# An antibody Fv against a Chitinophagaceae response regulatory domain

The target is a response regulatory domain-containing protein from Chitinophagaceae. Its binding site spans helices and adjoining loops, with a mix of hydrophobic, polar and charged side chains.

Target sequence: MVTPDKIRKKILLAEDDPDDRGFFFQFLNNRADLVLLPPVENGEEVFEYLAKAHNGTFPDLIILDQNMPKCNGLQTLTILKNNIQYKKIPVFMYSTYTDDYLVKKSMQLGARSVLEKPFSPEGYHKMINEMLELI

Starting design: VH: QVQLVESGGGVVQPGRSLRLSCAASGFTVSDYAMHWVRQAPGKGLEWVALILVVEDQKYYADSVKGRFTISRDNSKNTVYLQVNTLRAEDTALYYCARLPLGFPVRNEEDDDYWGQGTLVTVSS VL: QSVLTQPPSVSAAPGQMVTISCSGSSSNSGLLGLSWYQHLPGTAPKLLIYDASRRASGIPDRFSGSKSGTSVTLGITGLQTGDEADYYCGTLIVEDLEWVFGGGTKLTVL

Backbone model:
Amino acid sequence: MVTPDKIRKKILLAEDDPDDRGFFFQFLNNRADLVLLPPVENGEEVFEYLAKAHNGTFPDLIILDQNMPKCNGLQTLTILKNNIQYKKIPVFMYSTYTDDYLVKKSMQLGARSVLEKPFSPEGYHKMINEMLELI
Amino acid sequence: QVQLVESGGGVVQPGRSLRLSCAASGFTVSDYAMHWVRQAPGKGLEWVALILVVEDQKYYADSVKGRFTISRDNSKNTVYLQVNTLRAEDTALYYCARLPLGFPVRNEEDDDYWGQGTLVTVSS
Amino acid sequence: QSVLTQPPSVSAAPGQMVTISCSGSSSNSGLLGLSWYQHLPGTAPKLLIYDASRRASGIPDRFSGSKSGTSVTLGITGLQTGDEADYYCGTLIVEDLEWVFGGGTKLTVL
Repeated sequence: MVTPDKIRKKILLAEDDPDDRGFFFQFLNNRADLVLLPPVENGEEVFEYLAKAHNGTFPDLIILDQNMPKCNGLQTLTILKNNIQYKKIPVFMYSTYTDDYLVKKSMQLGARSVLEKPFSPEGYHKMINEMLELI
Repeated sequence: QVQLVESGGGVVQPGRSLRLSCAASGFTVSDYAMHWVRQAPGKGLEWVALILVVEDQKYYADSVKGRFTISRDNSKNTVYLQVNTLRAEDTALYYCARLPLGFPVRNEEDDDYWGQGTLVTVSS
Repeated sequence: QSVLTQPPSVSAAPGQMVTISCSGSSSNSGLLGLSWYQHLPGTAPKLLIYDASRRASGIPDRFSGSKSGTSVTLGITGLQTGDEADYYCGTLIVEDLEWVFGGGTKLTVL
């Protein structure tokens, strides 16, 4: 698909584990079709980021780890989808363990999809490609 | 303009039930989180219930869990509070409100909106 | 267990400044943006400040809010007799996704 002017998709990752944040950026920073926004570490920081964002830094999609301190993924998703300014942002949940409860609850709350955290560079690219197809 | 009008209050005996209604105009009730808040005589504000945009997401204060049910009828643009097994301490003026969620937003177009309240008196 | 703690009352003379604190417990998880409400007797409450420091539409700039740690403060400068009211902080408690109000602070303008 040809998009005008090489519009890059801006991704906001919420992830408290520094190794997982590191892998995300290490494996994806060479993608010409992405802008990897500075990551945040919990749901409260997602809201702080969004409040300060302008058009050049507003995310095209948000990826939430479920297991985060202060404001976890499901709590963050709930709040995002109940705000008229944010409810249209595609939100993806990703987790080390994606049981049926997490999947059902996330989809019920308005997540675009729920994915398992990858273990390889190829897995990260596959995950992102799947997310991009769903927005 | 945005308006919220509560109704359904009254004087009832302990153990009885009422259904409070909140008719909304000027906005679509299913697009916003909606709250019930009450104030007992001589007391402060007490949050009672919240219904989120996703209808299966409902939250209640501990004081009313299991006795009160919040709901929404989108065809009537109305929010309800079913108040069951009423106790003397449930005597209060009950407000319906559309409140901001209280977290940072980029630009707000919108303030809080409150009705004038409907009085529930539980008296034996 | 108290989630939001406010002083029960504050007072100051017309033209003076007053601050009202609202403190969350450090044992609670995060507090998402905190709001301040003015409640005049016989009327519905009115939003003053949301997200700890942002003024609601039509609220004069003599009302301000600030946040430090788990504590949030409402400031009112240039006090007027019309500012006599009850003031409530309110917030969504993230852990339970429940809304709460503080106990309220009665402001008297002497």

Every structure and outcome here is inferred by computation, not measured. Binder residues are labelled VH or VL and numbered sequentially along each chain; residues without a chain label belong to the target. Each mutant is built from, and compared with, the best design so far, called the baseline.

## CDR-L3 and the helix bearing Thr78

Problem: VL Leu97 to Phe replaces a CDR-L3 side chain that rests on the target's Thr78. Is this a substitution to regret, as far as predicted binding goes?

Solution: No, predicted binding improves, and this mutant becomes the baseline. The ring reaches Gln75 as well as Thr78, and framework residue VL Lys67 gains a salt bridge with Glu44. The broader side chain probably helps by covering more of the helix.

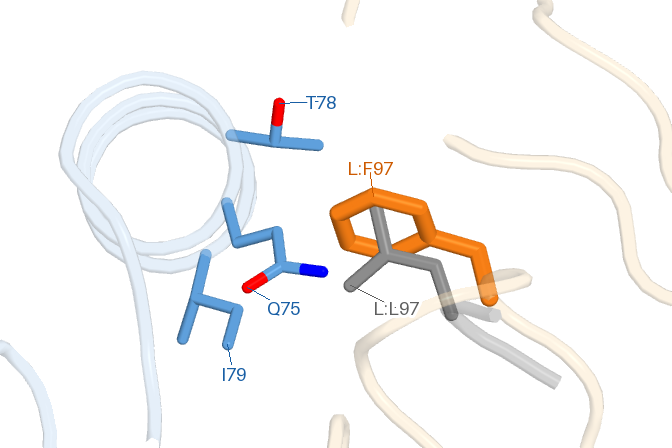
VL Leu97 to Phe beside Gln75, Thr78 and Ile79, with the old side chain gray, the new one orange and target residues blue. Throughout, dashed lines are the polar contacts of just the one model drawn; some don't hold up in repeat predictions, and the text doesn't count them.

Problem: VL Phe97 to Ile exchanges the ring on Gln75 and Thr78 for a branched side chain. What does this do to predicted affinity?

Solution: It lowers it, so the baseline stays. Isoleucine keeps Thr78 but loses Gln75, and contacts gained elsewhere do not compensate. Since leucine also reaches only Thr78, the ring's size and shape seem to matter beyond hydrophobicity alone.

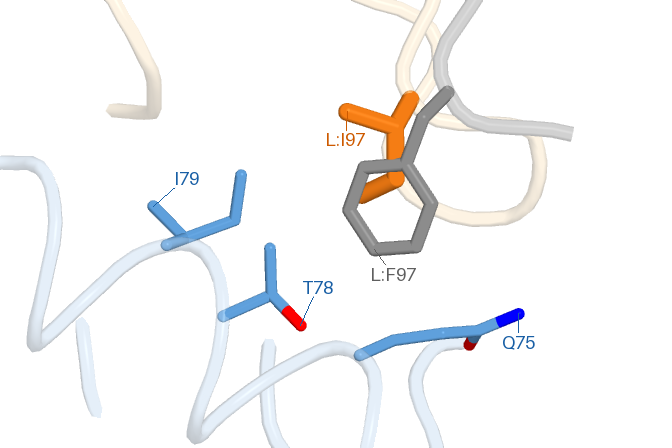
VL Phe97 to Ile, with the target's Gln75, Thr78 and Ile79.

## The heavy-chain loops at Phe47 and Gln108

Problem: VH Phe103 to Gly removes a CDR-H3 ring lying against Phe47, Ile79 and Asn83. How does the mutant's modelled binding compare with the baseline's?

Solution: It is comparable, and the substitution is not kept. Glycine only grazes Phe47 and Asn83, but VL Leu92 now meets Ile79 and VH Arg106 gains a backbone hydrogen bond to Gln85. These adjustments may offset the missing ring.

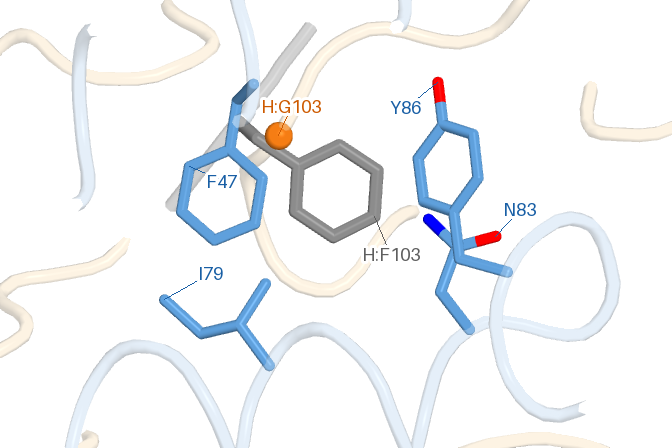
VH Phe103 to Gly, with the target's Phe47, Ile79, Asn83 and Tyr86.

Problem: VH Glu55 to Gly removes a CDR-H2 side chain that leans on Gln108. Is the predicted verdict tighter, looser or the same?

Solution: About the same, so the baseline stands. Glycine makes no lasting contact with the target, which suggests that the contact with Gln108 contributes little.

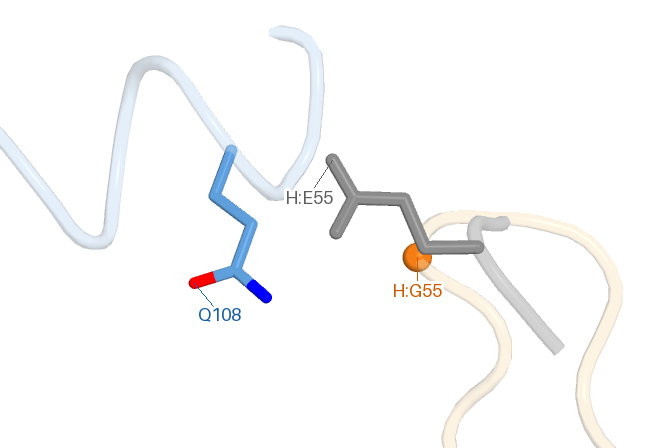
VH Glu55 to Gly, with the target's Gln108.

## CDR-L3 beside Gln75

Problem: VL Glu95 to Asp shortens an acidic side chain that just brushes Gln75. Is the mutant expected to bind better or worse?

Solution: Neither; predicted binding is about equal, and glutamate stays. Aspartate is just as loosely engaged with Gln75. The salt bridge from VL Lys67 to Glu44 disappears at no evident cost.

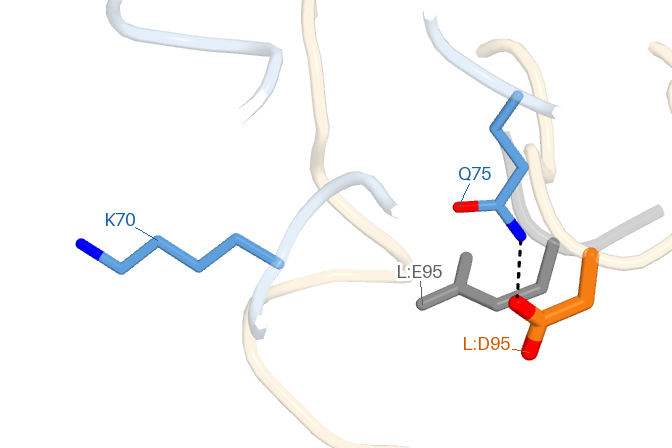
VL Glu95 to Asp, with the target's Lys70 and Gln75.

Problem: VL Glu95 to Asn puts a neutral amide at that same glancing contact with Gln75. Does the prediction give cause to regret it?

Solution: Not really; computed binding is essentially unchanged, and the baseline remains. Asparagine forms a hydrogen bond to Gln75, but such a bond may gain little if it merely replaces bonds to water.

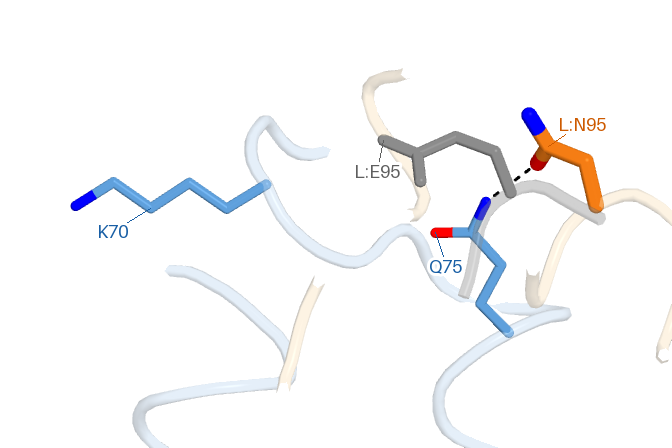
VL Glu95 to Asn, with the target's Lys70 and Gln75.

## Around Asn82 and Ile79

Problem: VH Val54 to Ala trims a CDR-H2 residue that nestles against Lys81, Asn82 and Leu109 and makes a backbone hydrogen bond to Asn82. What happens to predicted affinity?

Solution: It falls, and valine stays. Alanine preserves the hydrogen bond but loses the packing, so valine's branched side chain probably fills useful space between the helices.

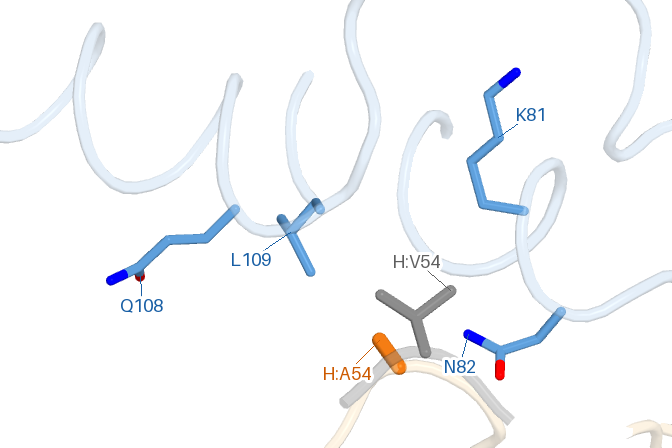
VH Val54 to Ala, with the target's Lys81, Asn82, Gln108 and Leu109.

Problem: This mutant combines VH Gln57 to Asp, VH Phe103 to Val and VH Asp110 to Asn. The glutamine skims Lys105 and Leu109, the ring contacts Phe47, Ile79 and Asn83, and VH Asp110 has no stable target partner. How does modelled binding compare with the baseline?

Solution: It is better, and all three substitutions enter the baseline. VH Val103 still covers Phe47 and Ile79, VH Asp57 only grazes Lys105, and VH Asn110 has no steady contact. An acid near Lys105 may help, but the contacts do not explain the gain, and no single substitution can be credited.

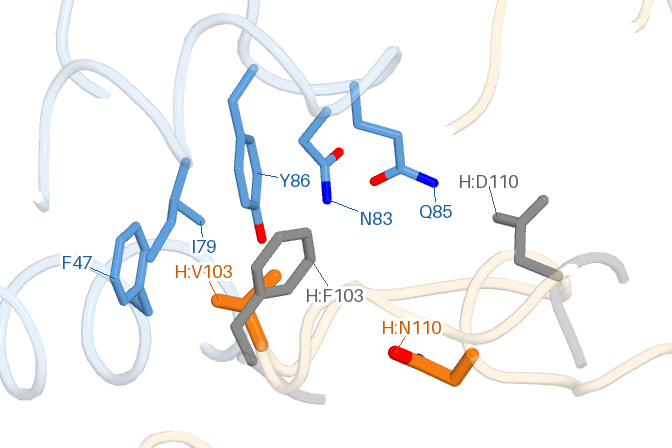
VH Phe103 to Val and VH Asp110 to Asn, with the target's Phe47, Ile79, Asn83, Gln85 and Tyr86.

Problem: VH Tyr32 to Leu, VH Leu52 to Tyr and VL Phe97 to Tyr come together. The first position touches Ile84, the second Asn82, and the third Gln75, Thr78 and Ile79. Is predicted binding tighter, looser or the same?

Solution: Much looser, and none is kept. VH Leu32 retains Ile84, VH Tyr52 adds Thr78, and VL Tyr97 loses Ile79. VH Val54 also loses its packing and backbone hydrogen bond with Asn82. The bulky VH Tyr52 may displace CDR-H2, though its effect is not isolated.

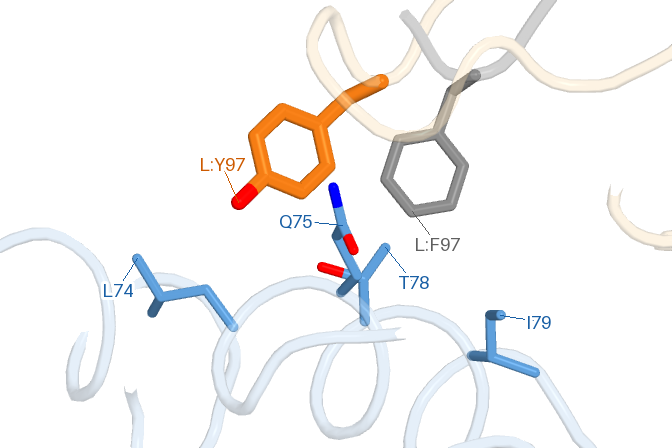
VL Phe97 to Tyr, with the target's Leu74, Gln75, Thr78 and Ile79.

## The surface around Phe47

Problem: VL Leu32 to Arg puts a positive charge where CDR-L1 lies against Glu44 and Phe47. Is the mutant expected to bind better or worse?

Solution: Worse, so leucine stays. Arginine lies along Glu44 and Glu48 without forming a salt bridge, and it leaves Phe47. Nearby acids apparently do not repay the lost hydrophobic contact.

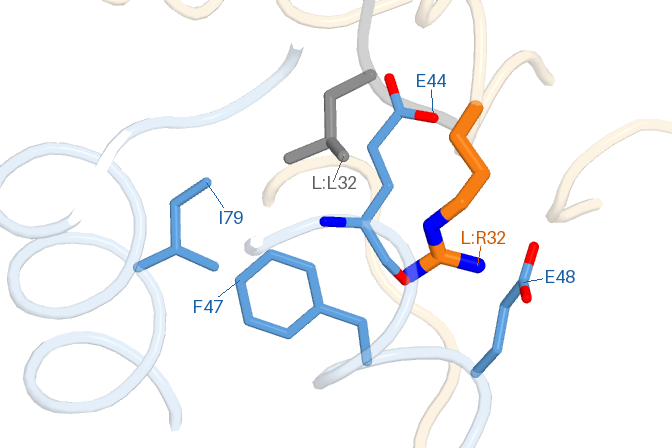
VL Leu32 to Arg, with the target's Glu44, Phe47, Glu48 and Ile79.

Problem: Consider VH Val103 to Met, VH Pro104 to Arg and VL Val94 to His. VH Val103 touches Phe47 and Ile79, and VL Val94 touches Gln75. The proline rests on Phe47 and Ala51, with a backbone hydrogen bond to Tyr86. Is this a combination to regret?

Solution: Probably; predicted binding worsens, and the baseline holds. VH Met103 trades Ile79 for Glu48, and VH Arg104 merely brushes Tyr86. VL His94 reaches Glu44, Phe47, Cys71 and Ile79, while VL Leu32 loses Phe47. Disturbed packing around Phe47 is a plausible cause, but the three effects cannot be separated.

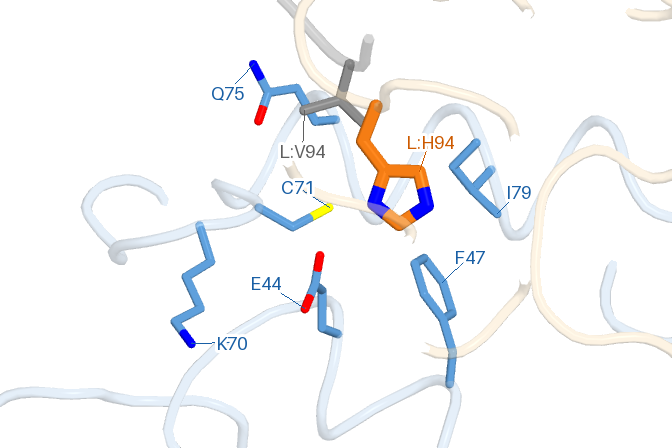
VL Val94 to His, with the target's Glu44, Phe47, Lys70, Cys71, Gln75 and Ile79.

Problem: VH Val103 to Thr changes the contact with Phe47 and Ile79, while VL Val94 to Ile and VL Glu95 to Tyr change a close and a faint contact with Gln75, respectively. What does the set do to predicted affinity?

Solution: Nothing meaningful, and it is not kept. VH Thr103 only skims Phe47, VL Ile94 spreads over Cys71, Gln75 and Ile79, and VL Tyr95 scarcely meets Gln75. Light-chain gains may balance the lost heavy-chain packing.

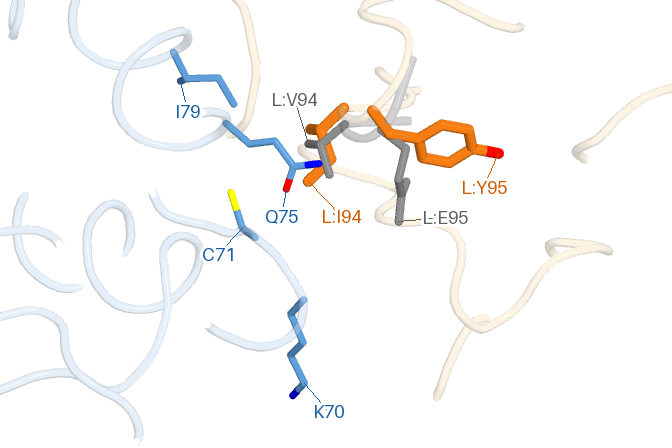
VL Val94 to Ile and VL Glu95 to Tyr, with the target's Lys70, Cys71, Gln75 and Ile79.

Problem: This mutant carries VH Glu55 to Gly, VH Pro104 to Leu and VH Asn107 to Thr. The proline engages Phe47, Ala51 and Tyr86, while the glutamate brushes Gln108 and the asparagine Gln85. How does computed binding compare with the baseline?

Solution: It is comparable, and the baseline is retained. VH Leu104 settles on Asn83 and Tyr86, VH Gly55 has no lasting contact, and VH Thr107 grazes Gln85. The leucine's contacts and a new hydrogen bond from VH Asn110 to Gln85 may replace what proline provides.

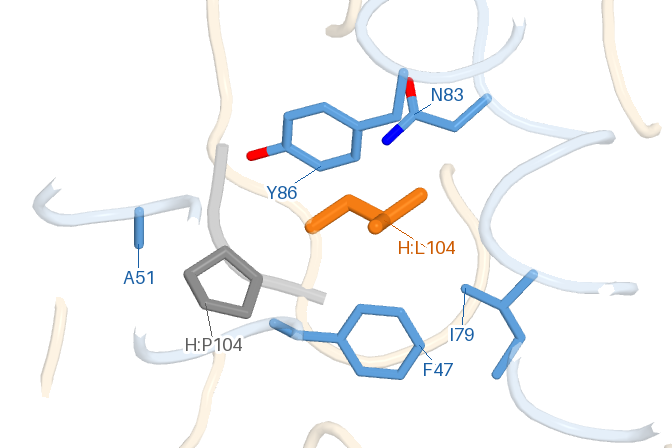
VH Pro104 to Leu, with the target's Phe47, Ala51, Ile79, Asn83 and Tyr86.

## The heavy chain along Asn82 to Lys87

Problem: VH Leu52 to Arg replaces a CDR-H2 side chain that sits against Asn82. Is the predicted verdict tighter, looser or the same?

Solution: Far looser, and leucine stays. The binder can no longer be placed reliably on the target, so no new contacts can be described. A long, charged side chain may not fit this space.

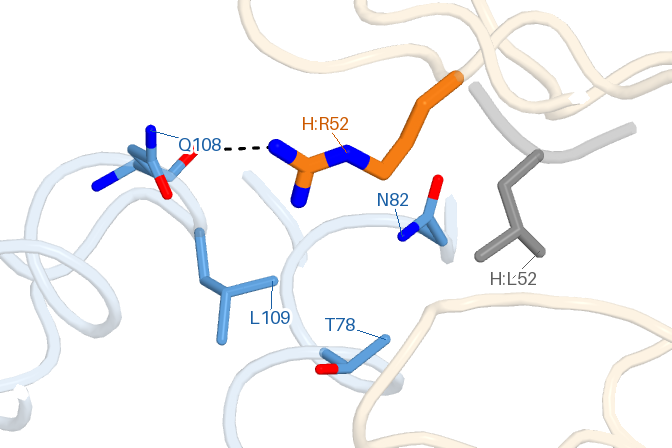
VH Leu52 to Arg, with the target's Thr78, Asn82, Gln108 and Leu109.

Problem: VH Asp31 to Val, VH Leu52 to Asn and VL Glu95 to Leu replace residues touching Ile84, Asn82 and, faintly, Gln75. Is the mutant expected to bind better or worse?

Solution: Far worse, and the baseline is unchanged. Again the modelled complex is too uncertain to interpret. Every mutant replacing VH Leu52 fares very poorly, making its loss the likeliest cause, although the other substitutions may contribute.

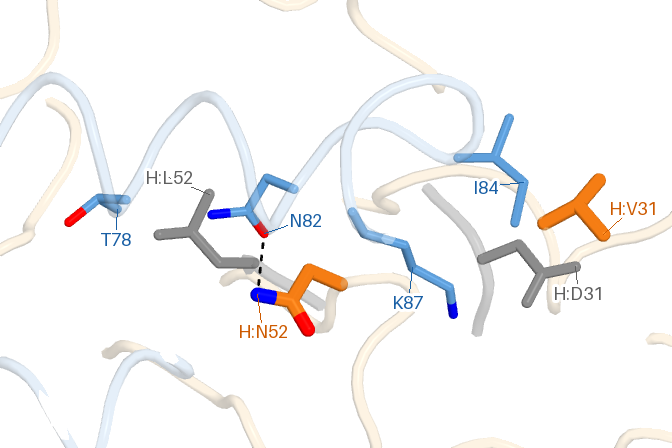
VH Leu52 to Asn and VH Asp31 to Val, with the target's Thr78, Asn82, Ile84 and Lys87.

Problem: VH Pro104 to Gly replaces a rigid CDR-H3 residue that contacts Phe47 and Ala51 and makes a backbone hydrogen bond to Tyr86. Is this one to regret?

Solution: No, predicted binding improves, and this mutant becomes the baseline. Glycine itself only brushes Asn83, Gln85 and Tyr86, but its neighbours gain backbone hydrogen bonds, VH Val103 to Asn83 and VH Val105 to Gln85. Its flexibility probably lets CDR-H3 settle along the target's loop.

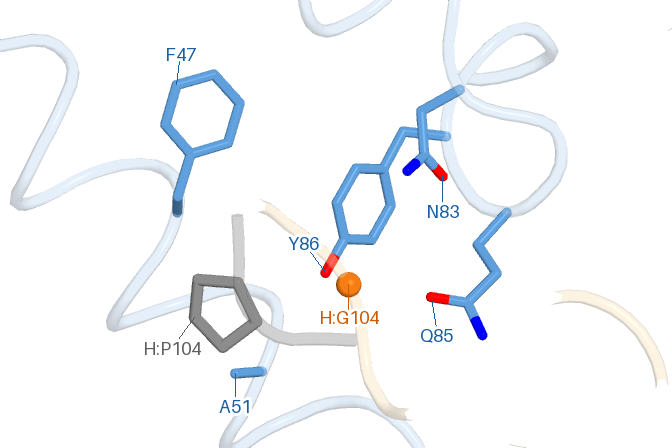
VH Pro104 to Gly, with the target's Phe47, Ala51, Asn83, Gln85 and Tyr86.

Problem: Take VH Tyr32 to Phe, VH Gly104 to Ser and VL Arg54 to Val. The CDR-H1 tyrosine rests on Ile84, the glycine skims Asn83, Gln85 and Tyr86, and the CDR-L2 arginine grazes Ala51. What happens to predicted affinity?

Solution: It drops, and none is kept. VH Phe32 retains Ile84, VL Val54 has no steady partner, and VH Ser104 hydrogen-bonds to Asn83. However, VH Val103 loses its backbone bond to Asn83 and its packing against Asn83 and Tyr86. Serine may reshape the loop, though it is not tested alone.

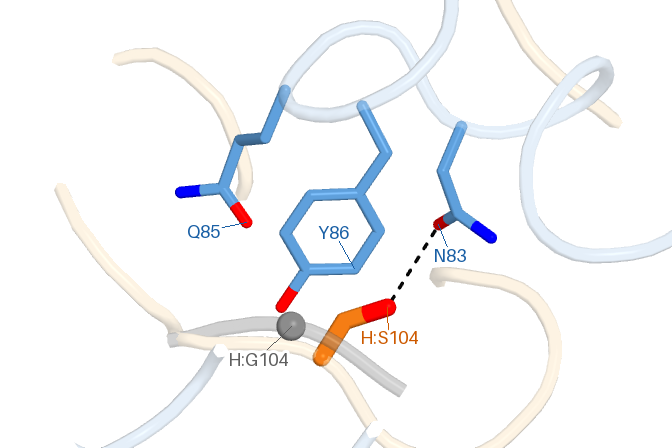
VH Gly104 to Ser, with the target's Asn83, Gln85 and Tyr86.

## The whole interface

The best design carries VL Leu97 to Phe, VH Gln57 to Asp, VH Phe103 to Val, VH Pro104 to Gly and VH Asp110 to Asn. It is predicted to bind far better than the starting design, with a confidently modelled interface.

Final design: VH: QVQLVESGGGVVQPGRSLRLSCAASGFTVSDYAMHWVRQAPGKGLEWVALILVVEDDKYYADSVKGRFTISRDNSKNTVYLQVNTLRAEDTALYYCARLPLGVGVRNEENDDYWGQGTLVTVSS VL: QSVLTQPPSVSAAPGQMVTISCSGSSSNSGLLGLSWYQHLPGTAPKLLIYDASRRASGIPDRFSGSKSGTSVTLGITGLQTGDEADYYCGTLIVEDFEWVFGGGTKLTVL

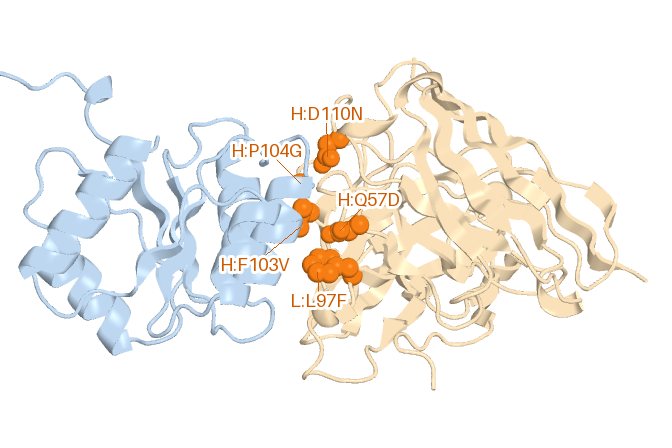
The final complex, with the target pale blue, the binder pale orange and side chains that differ from the start as orange spheres.

The predictions favor hydrophobic side chains against the target's helices: an aromatic VL Phe97 over Gln75, Thr78 and Ile79, an aliphatic VL Leu32 on Phe47, and VH Leu52 and VH Val54 around Asn82. Along the target's loop they favor a flexible VH Gly104, whose neighbours form backbone hydrogen bonds to Asn83 and Gln85. Salt bridges from VH Asp31 to Lys87 and VH Asp57 to Lys105 accompany these contacts, though neither is tested in isolation. VH positions 55 and 103 and VL position 95 tolerate some change.

The predictions argue against trimming VH Val54, placing arginine at VL position 32, or giving up the ring at VL position 97. Above all, they favor keeping VH Leu52, since every mutant with a bulkier, polar or charged residue there is predicted to bind far worse.